Redesigning a minibinder for a quinoa bulb-type lectin domain-containing protein

Target sequence: MPWVSPSKDFAFGFQKIESGSFLLAIWFNRIPEKTITWSSNREIPVPRGSKVELTARSLILTNPSGRKVWRAGLLAGSSSSSRGVTLASAAMLDTGNFVLMDRASAVLWQSFDEPTDTLLPTRR

Starting minibinder: QVIVADEEEEEYSPEEIKEFFKRILKIFKKLKKKDSKKYLKFTLKKFQKVLRKYGGKNFVFILKKILQ

Co-folded model of the target and the binder:
């Protein structure tokens, strides 16, 4: 079940592609085409049974055998930088940005900073 | 059940889809041109196809002016 933005304009989740594999993606949710705007794994689609999990340390995509395919690179990017900083929530925003936040709602990672199949810009 | 998406495929009227694309064009209007041109170069054709389908040639023209 995807994360859906409040307006329902955008969704973040798994989308099945023609090969039968899946992309973890953001898409335009208001059209039947569900056109992808961002994906974590565009070059290496994942099989059915893959999962995405929000943990205290990151958002992680794993395949069914447990191999980590992709991980959101938090600011500073290292596991040691997560001491005292803990992911508490995630949100799909009406701007097309997917964000990971701590308990104070500070943004620790956002899809706009990771330009892949993006129709929308990074904030850089 | 894995077919939840059928019930979540809302039927949006042509006017609702057009208003959606107006919102999307406003988002693109806030883009820096050189950054957006670099990233949209490889995905722009797919976006233009859906934009034309629901908003017509006028919406595609608006997008092109935003990106020029």
């Amino acid at each position: 079940m995807p994360w859906v933005s409040p307006s329902k304009d955008f969704a973040f989740g798994f989308q099945k592609i023609e090969s039968g594999s899946f992309l973890l993606a953001i898409w335009f949710n208001r059209i039947p085409e569900k056109t992808i705007t961002w994906s974590s794994n565009r070059e290496i689609p994942v099989p059915r049974g893959s999962k995405v999990e929000l943990t205290a340390r990151s958002l992680i995509l794993t395949n069914p055998s447990g191999r980590k395919v992709w991980r959101a690179g938090l600011l500073a990017g290292s596991s040691s930088s997560s001491r005292g900083v803990t992911l508490a929530s995630a949100a799909m925003l009406d701007t097309g940005n997917f964000v990971l936040m701590d308990r104070a709602s500070a943004v620790l990672w956002q899809s706009f900073d990771e330009p892949t199949d993006t129709l929308l810009p990074t904030r850089r | 059940q894995v077919i939840v998406a059928d019930e979540e495929e809302e039927e949006y009227s042509p006017e609702e889809i057009k208003e959606f694309f107006k919102r999307i064009l406003k988002i693109f209007k806030k883009l820096k041109k050189k950054d957006s041109k670099k990233y949209l170069k490889f995905t722009l054709k797919k976006f233009q196809k859906v934009l034309r389908k629901y908003g017509g040639k006028n919406f595609v023209f608006i997008l092109k002016k935003i990106l020029q």

All structures and binding effects described here are computational predictions that only experiments could confirm.

1. The variant E10M+F21V+K46R+Y54M was built on the starting sequence. Binder E10 had no steady contact, F21 packed against target I31, K46 grazed target T35, and Y54 hydrogen-bonded to target E33. Computed binding went down. In a shifted pose, R46 hydrogen-bonded to the target backbone at I36, T116 and T118, but V21 and M54 lost contact. Losing the aromatic side chains may have outweighed the arginine's gains.

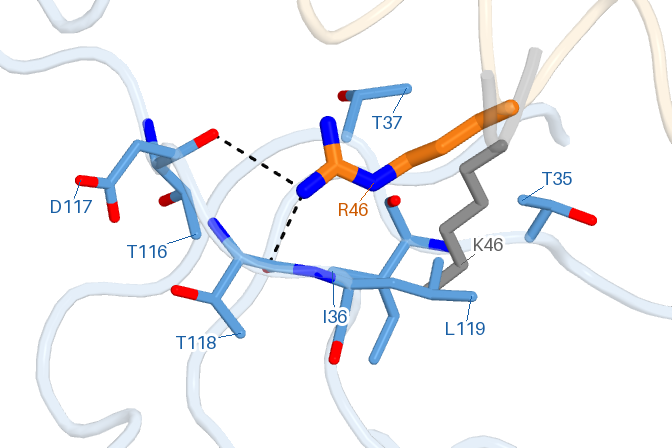
K46R near target I36, T116 and T118, with the old binder overlaid on the new pose (old side chain gray, new orange, target blue). Dashes in these pictures mark polar contacts in a single prediction; only those that persist from model to model count as bonds in the text.

2. In Y12E+I17V+K46T+F47S, binder Y12 had rested on target R30, I17 had brushed R30 and I31, K46 had grazed T35, and F47 had packed against target F28. Computed binding stayed about level, so the parent sequence was kept. The pose shifted, E12 formed a salt bridge with target R30, and T46 hydrogen-bonded to the target's I36 backbone. Serine still reached target F28, suggesting that position 47 did not require a ring.

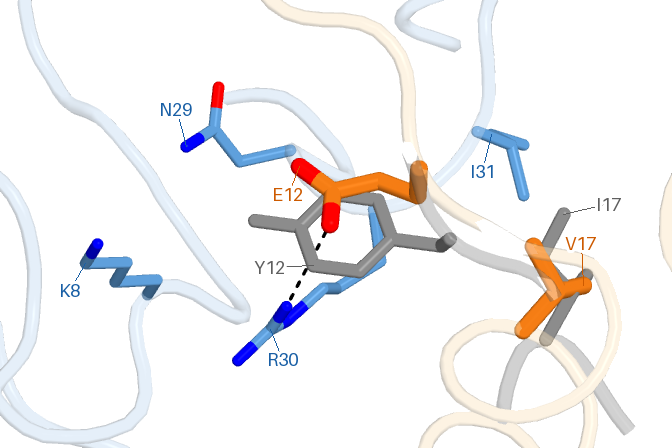
Y12E and I17V beside target R30 and I31.

3. E10W+I17F+L31G+F47L replaced binder E10 and L31, neither in steady contact, along with I17 near target I31 and F47 on target F28. Computed binding fell. W10 and F17 packed against target K34 and I31, but in the altered pose binder F21 left I31, and binder K53 and Y54 lost their polar bonds to target E33. Glycine may also have loosened the first helix.

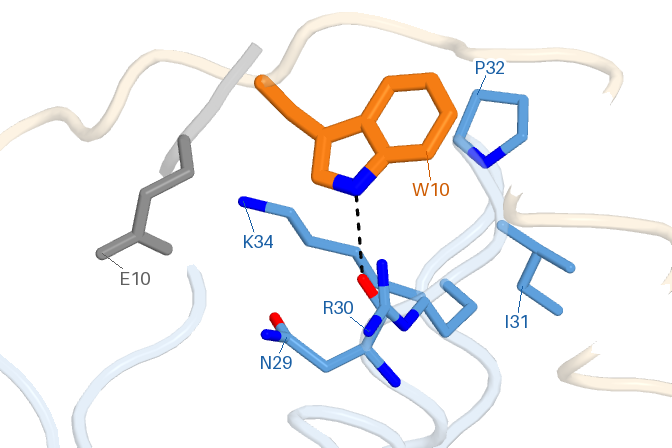
E10W near target P32 and K34, with the old binder overlaid on the new pose.

4. F20L+Y54P changed binder F20, which nestled among target D9, F28, R30 and I31, and Y54, a partner of target E33. Computed binding dropped sharply, and the binder could not be placed reliably. Leucine may have underfilled the phenylalanine's site, while proline lacked the tyrosine hydroxyl and could have disrupted the second helix.

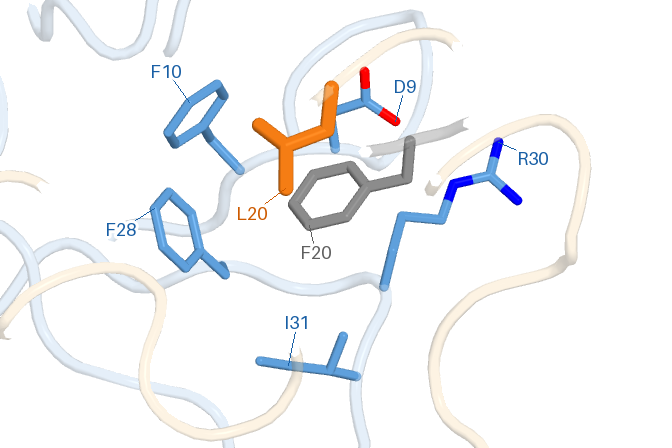
F20L among target D9, F28, R30 and I31, overlaid on the earlier pose.

5. L51I altered a second-helix residue with no lasting target contact. Computed binding held steady, and the parent sequence remained. Although the pose moved and the binder's N-terminus gained contacts, isoleucine also stayed clear of the target, consistent with a conservative change outside the interface.

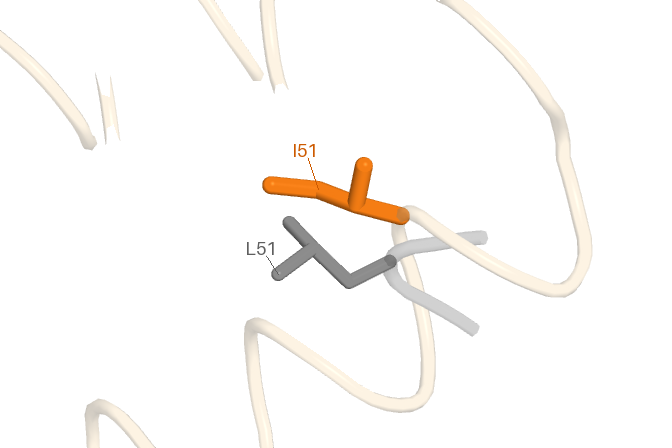
L51I, with no target residue close enough to show.

6. F20M+V50Q replaced binder F20, lying against target F28 and I31, and V50, lying against target I31 and E33. Computed binding went down steeply, leaving no dependable pose. A flexible methionine and a polar glutamine probably covered target I31 less well, though their effects could not be separated.

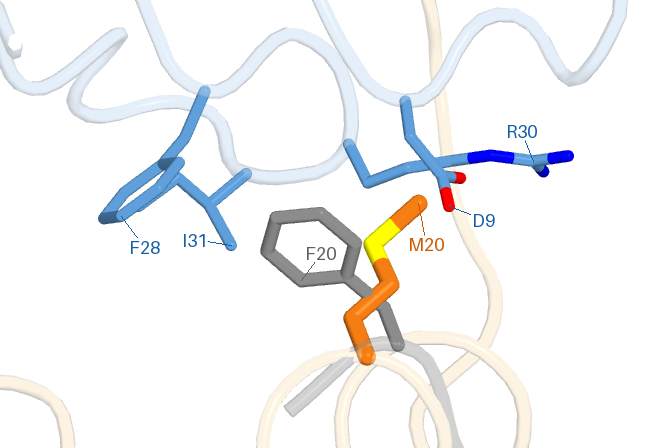
F20M among target D9, F28, R30 and I31, overlaid on the earlier pose.

7. F21L+R23Y involved binder F21, on target I31, and R23, which formed a salt bridge with target D9 but sat near the like-charged R30. A large fall in computed binding followed, and the binder's placement became uncertain. Losing the charge pair, the ring at position 21, or both could have been responsible.

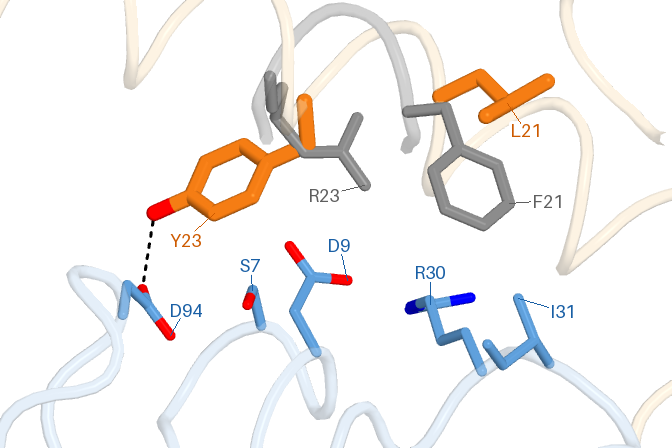
R23Y and F21L near target D9, R30 and I31.

8. In I27V+D35I+F47L+V60E, binder I27 had touched target T95 and F47 target F28, whereas D35 and V60 had no steady partners. Computed binding went up, and this variant became the parent sequence. V27 and L47 preserved those contacts, and I35 packed against target F112. A hydrophobic side chain plausibly suited that ring better than aspartate, but the pose also shifted and the N-terminus gained contacts, so no single replacement could be credited.

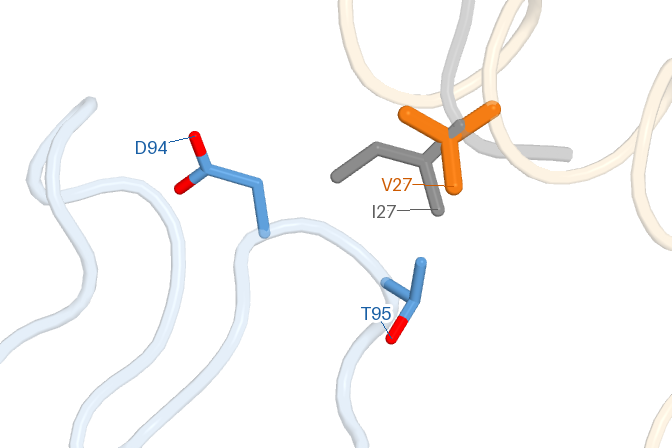
I27V beside target D94 and T95, with the old binder overlaid on the new pose.

9. P14L replaced a proline at the start of the first helix, out of contact with the target. Computed binding rose, and L14 was carried forward. Leucine made no steady contact either, but binder I17 now packed against target I31 and P32, and binder Y39 against target P115. The benefit was probably indirect, perhaps through an adjustment of the helix.

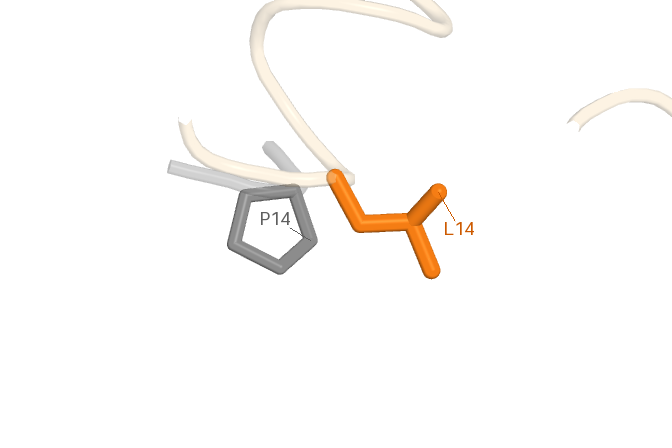
P14L, with no target residue close enough to show.

10. E8Q+L47K changed binder E8, which skimmed target M1 and P2, and L47, which lay against target F28. Computed binding plunged, and no credible pose emerged. The cost of burying a charged lysine beside the aromatic ring was the likelier cause, although it was not tested alone.

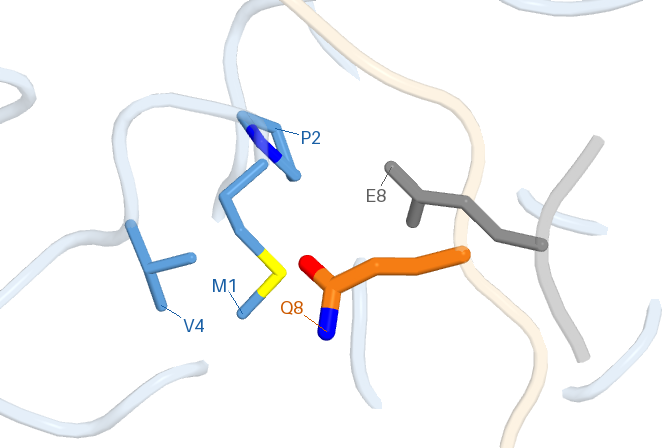
E8Q near target M1, P2 and V4.

11. In A5E+Y12F+I24L+I35T, binder A5 had packed against target F14 and F22 and made backbone hydrogen bonds with G49 and S50. Binder Y12 had hydrogen-bonded to target K34, I24 had touched D9, F10 and F28, and I35 had met F112. Computed binding declined. E5 traded alanine's contacts for a hydrogen bond to the target's M1 backbone, F12 lost the bond to K34, L24 left D9, and T35 scarcely reached F112. These losses may have added up.

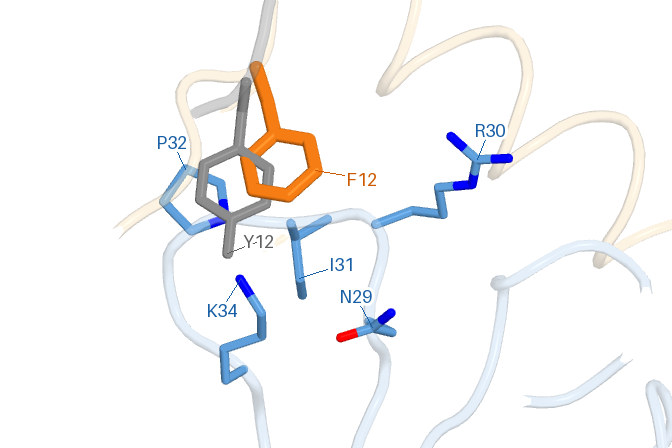
Y12F beside target R30, I31, P32 and K34.

12. E8L replaced the binder glutamate that lightly touched target M1 and P2. Computed binding was essentially unchanged, and the replacement was not kept. Leucine packed against target P2 to no evident benefit. The glutamate's charge thus seemed dispensable, pointing further toward L47K as the problem in variant 10.

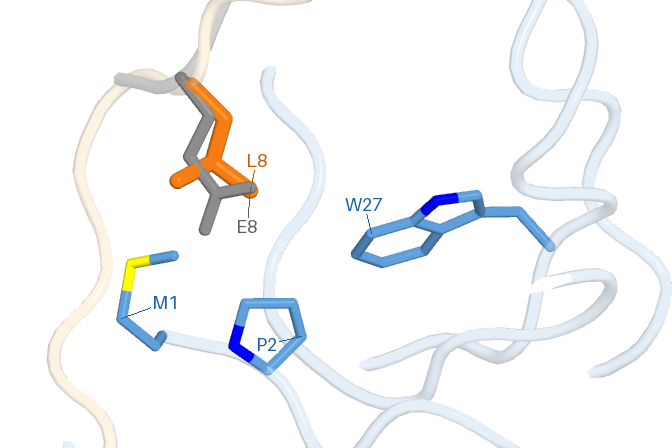
E8L near target M1, P2 and W27.

13. V2I+D6Q changed binder V2, which lay against target K51 and E53, and D6, which formed a salt bridge with target R48. Computed binding showed little change, so the parent sequence stood. I2 kept the same partners, while Q6 only brushed target R48 and F22. The salt bridge apparently contributed little.

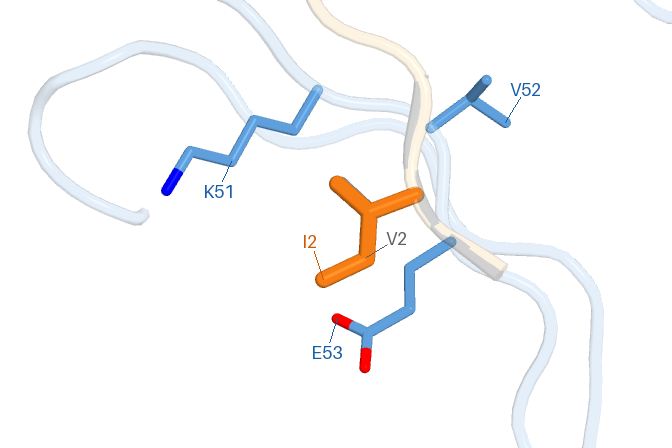
V2I beside target K51, V52 and E53.

14. Y39F removed the hydroxyl from a binder tyrosine packed against target T37, F112 and P115. Computed binding went down. Phenylalanine held only F112, and salt bridges from binder K38 to target D117 and from binder E10 to target K34 disappeared. The hydroxyl probably helped seat the ring against this partly polar surface.

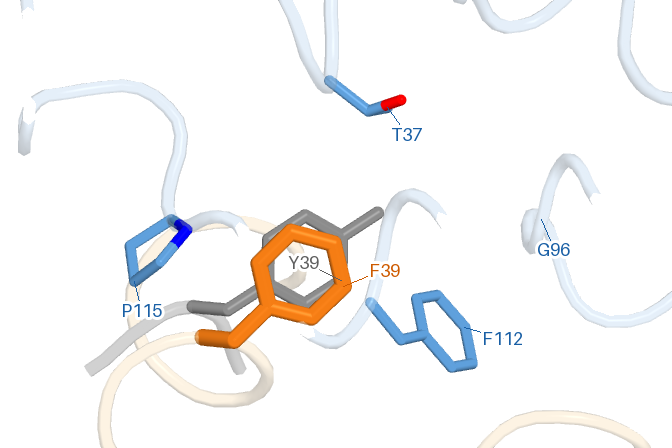
Y39F among target T37, F112 and P115.

15. L47W enlarged the binder side chain facing target F28. Computed binding fell a long way. Tryptophan touched both target F28 and T37, but binder F28, Y39 and F42 lost their respective contacts with target F28, T37 and D117. The bulky indole appeared to crowd out its neighbors.

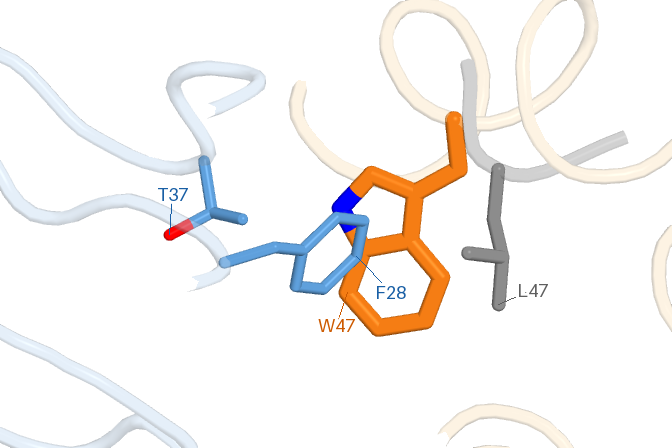
L47W against target F28 and T37.

16. In the parent sequence of K46Q+G56F, binder K46 packed against target T35 and hydrogen-bonded to the I36 backbone, while G56 had no steady contact. Computed binding went up, and both replacements were retained. Q46 kept the same interactions without a charge, and F56 stayed off the target. Binder K38 gained target P115, and binder Y39 gained W38 and S111, but other contacts were lost, leaving the cause unclear.

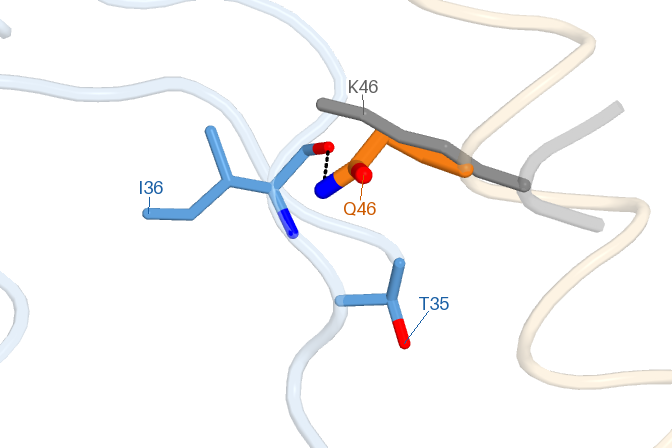
K46Q beside target T35 and I36.

17. Q1Y+V2S+A5S+F20E replaced binder Q1, V2 and A5, which touched target W3, K51 and F14 among others, and F20, set among target D9, F28, R30 and I31. Computed binding decreased greatly. All three N-terminal positions lost contact. E20 formed a salt bridge with target R30, but left F28 and put a negative charge near D9. As in variants 4 and 6, losing F20 was a plausible contributor.

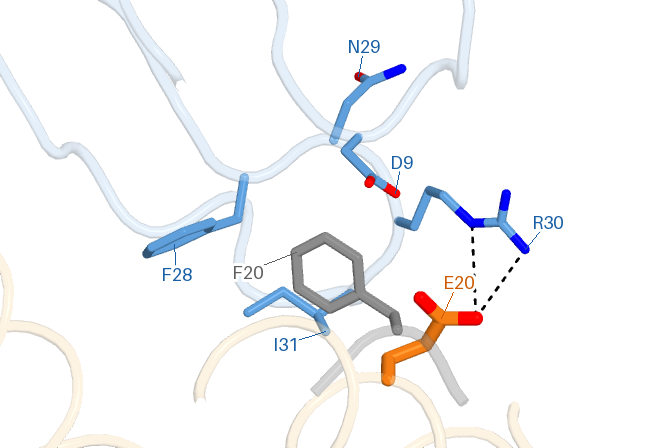
F20E among target D9, F28, R30 and I31.

18. K33G+T43L changed binder K33, which had no steady partner, and T43, which packed against target T37 and hydrogen-bonded to its backbone. Computed binding increased, and the variant was adopted. G33 made no contact, and L43 kept the packing. Binder Y39 now hydrogen-bonded to the T37 backbone and touched target T116, while binder F42 regained target D117. Tyrosine may have taken over threonine's polar role, though neither replacement was isolated.

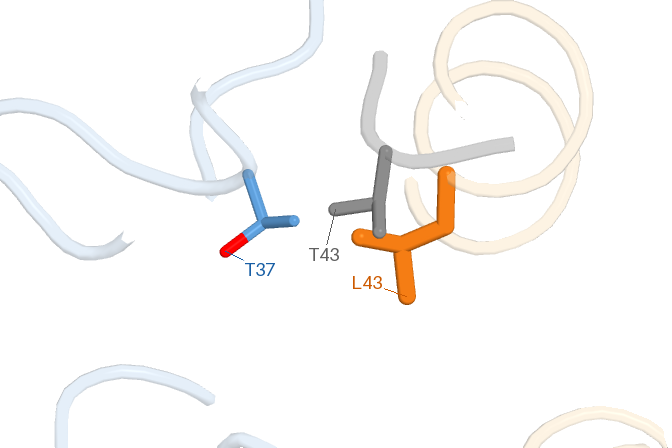
T43L against target T37.

Variant 18 was the best design, with computed binding far above that of the start and a confidently predicted interface. It carried P14L+I27V+K33G+D35I+T43L+K46Q+F47L+G56F+V60E.

Final sequence: QVIVADEEEEEYSLEEIKEFFKRILKVFKKLKGKISKKYLKFLLKQLQKVLRKYGFKNFEFILKKILQ

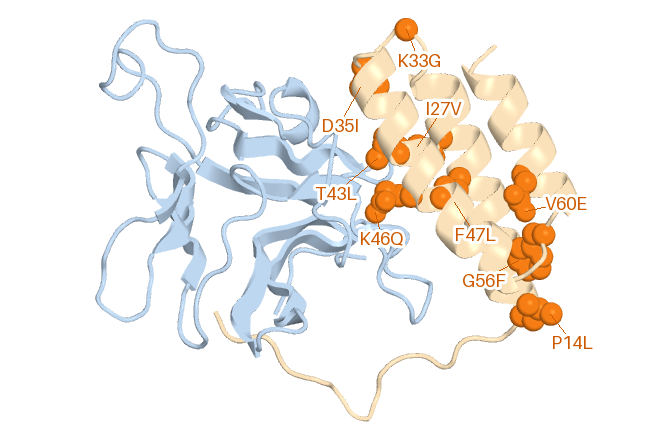
The final complex, with the target pale blue, the binder pale orange and the replaced side chains as orange spheres.

The predictions favored hydrophobic cover over target F10, F28 and I31, supplied by binder F20, F21, I24, F28, L47 and V50. Every variant lacking the ring at 20 or 21 fared worse, although each carried other replacements. Position 47 accommodated leucine, phenylalanine or serine, but tryptophan and probably lysine were best avoided.

Around target T37, F112 and P115 to L119, the predictions favored tyrosine at binder position 39, supported by hydrophobic I35, F42 and L43. The preferred designs also kept polar partners: binder R23 for target D9, K38 for D117, Y54 for E33, and Q46 for the I36 backbone. Extra contacts brought no assured gain in computed binding, particularly when they came at the expense of established ones.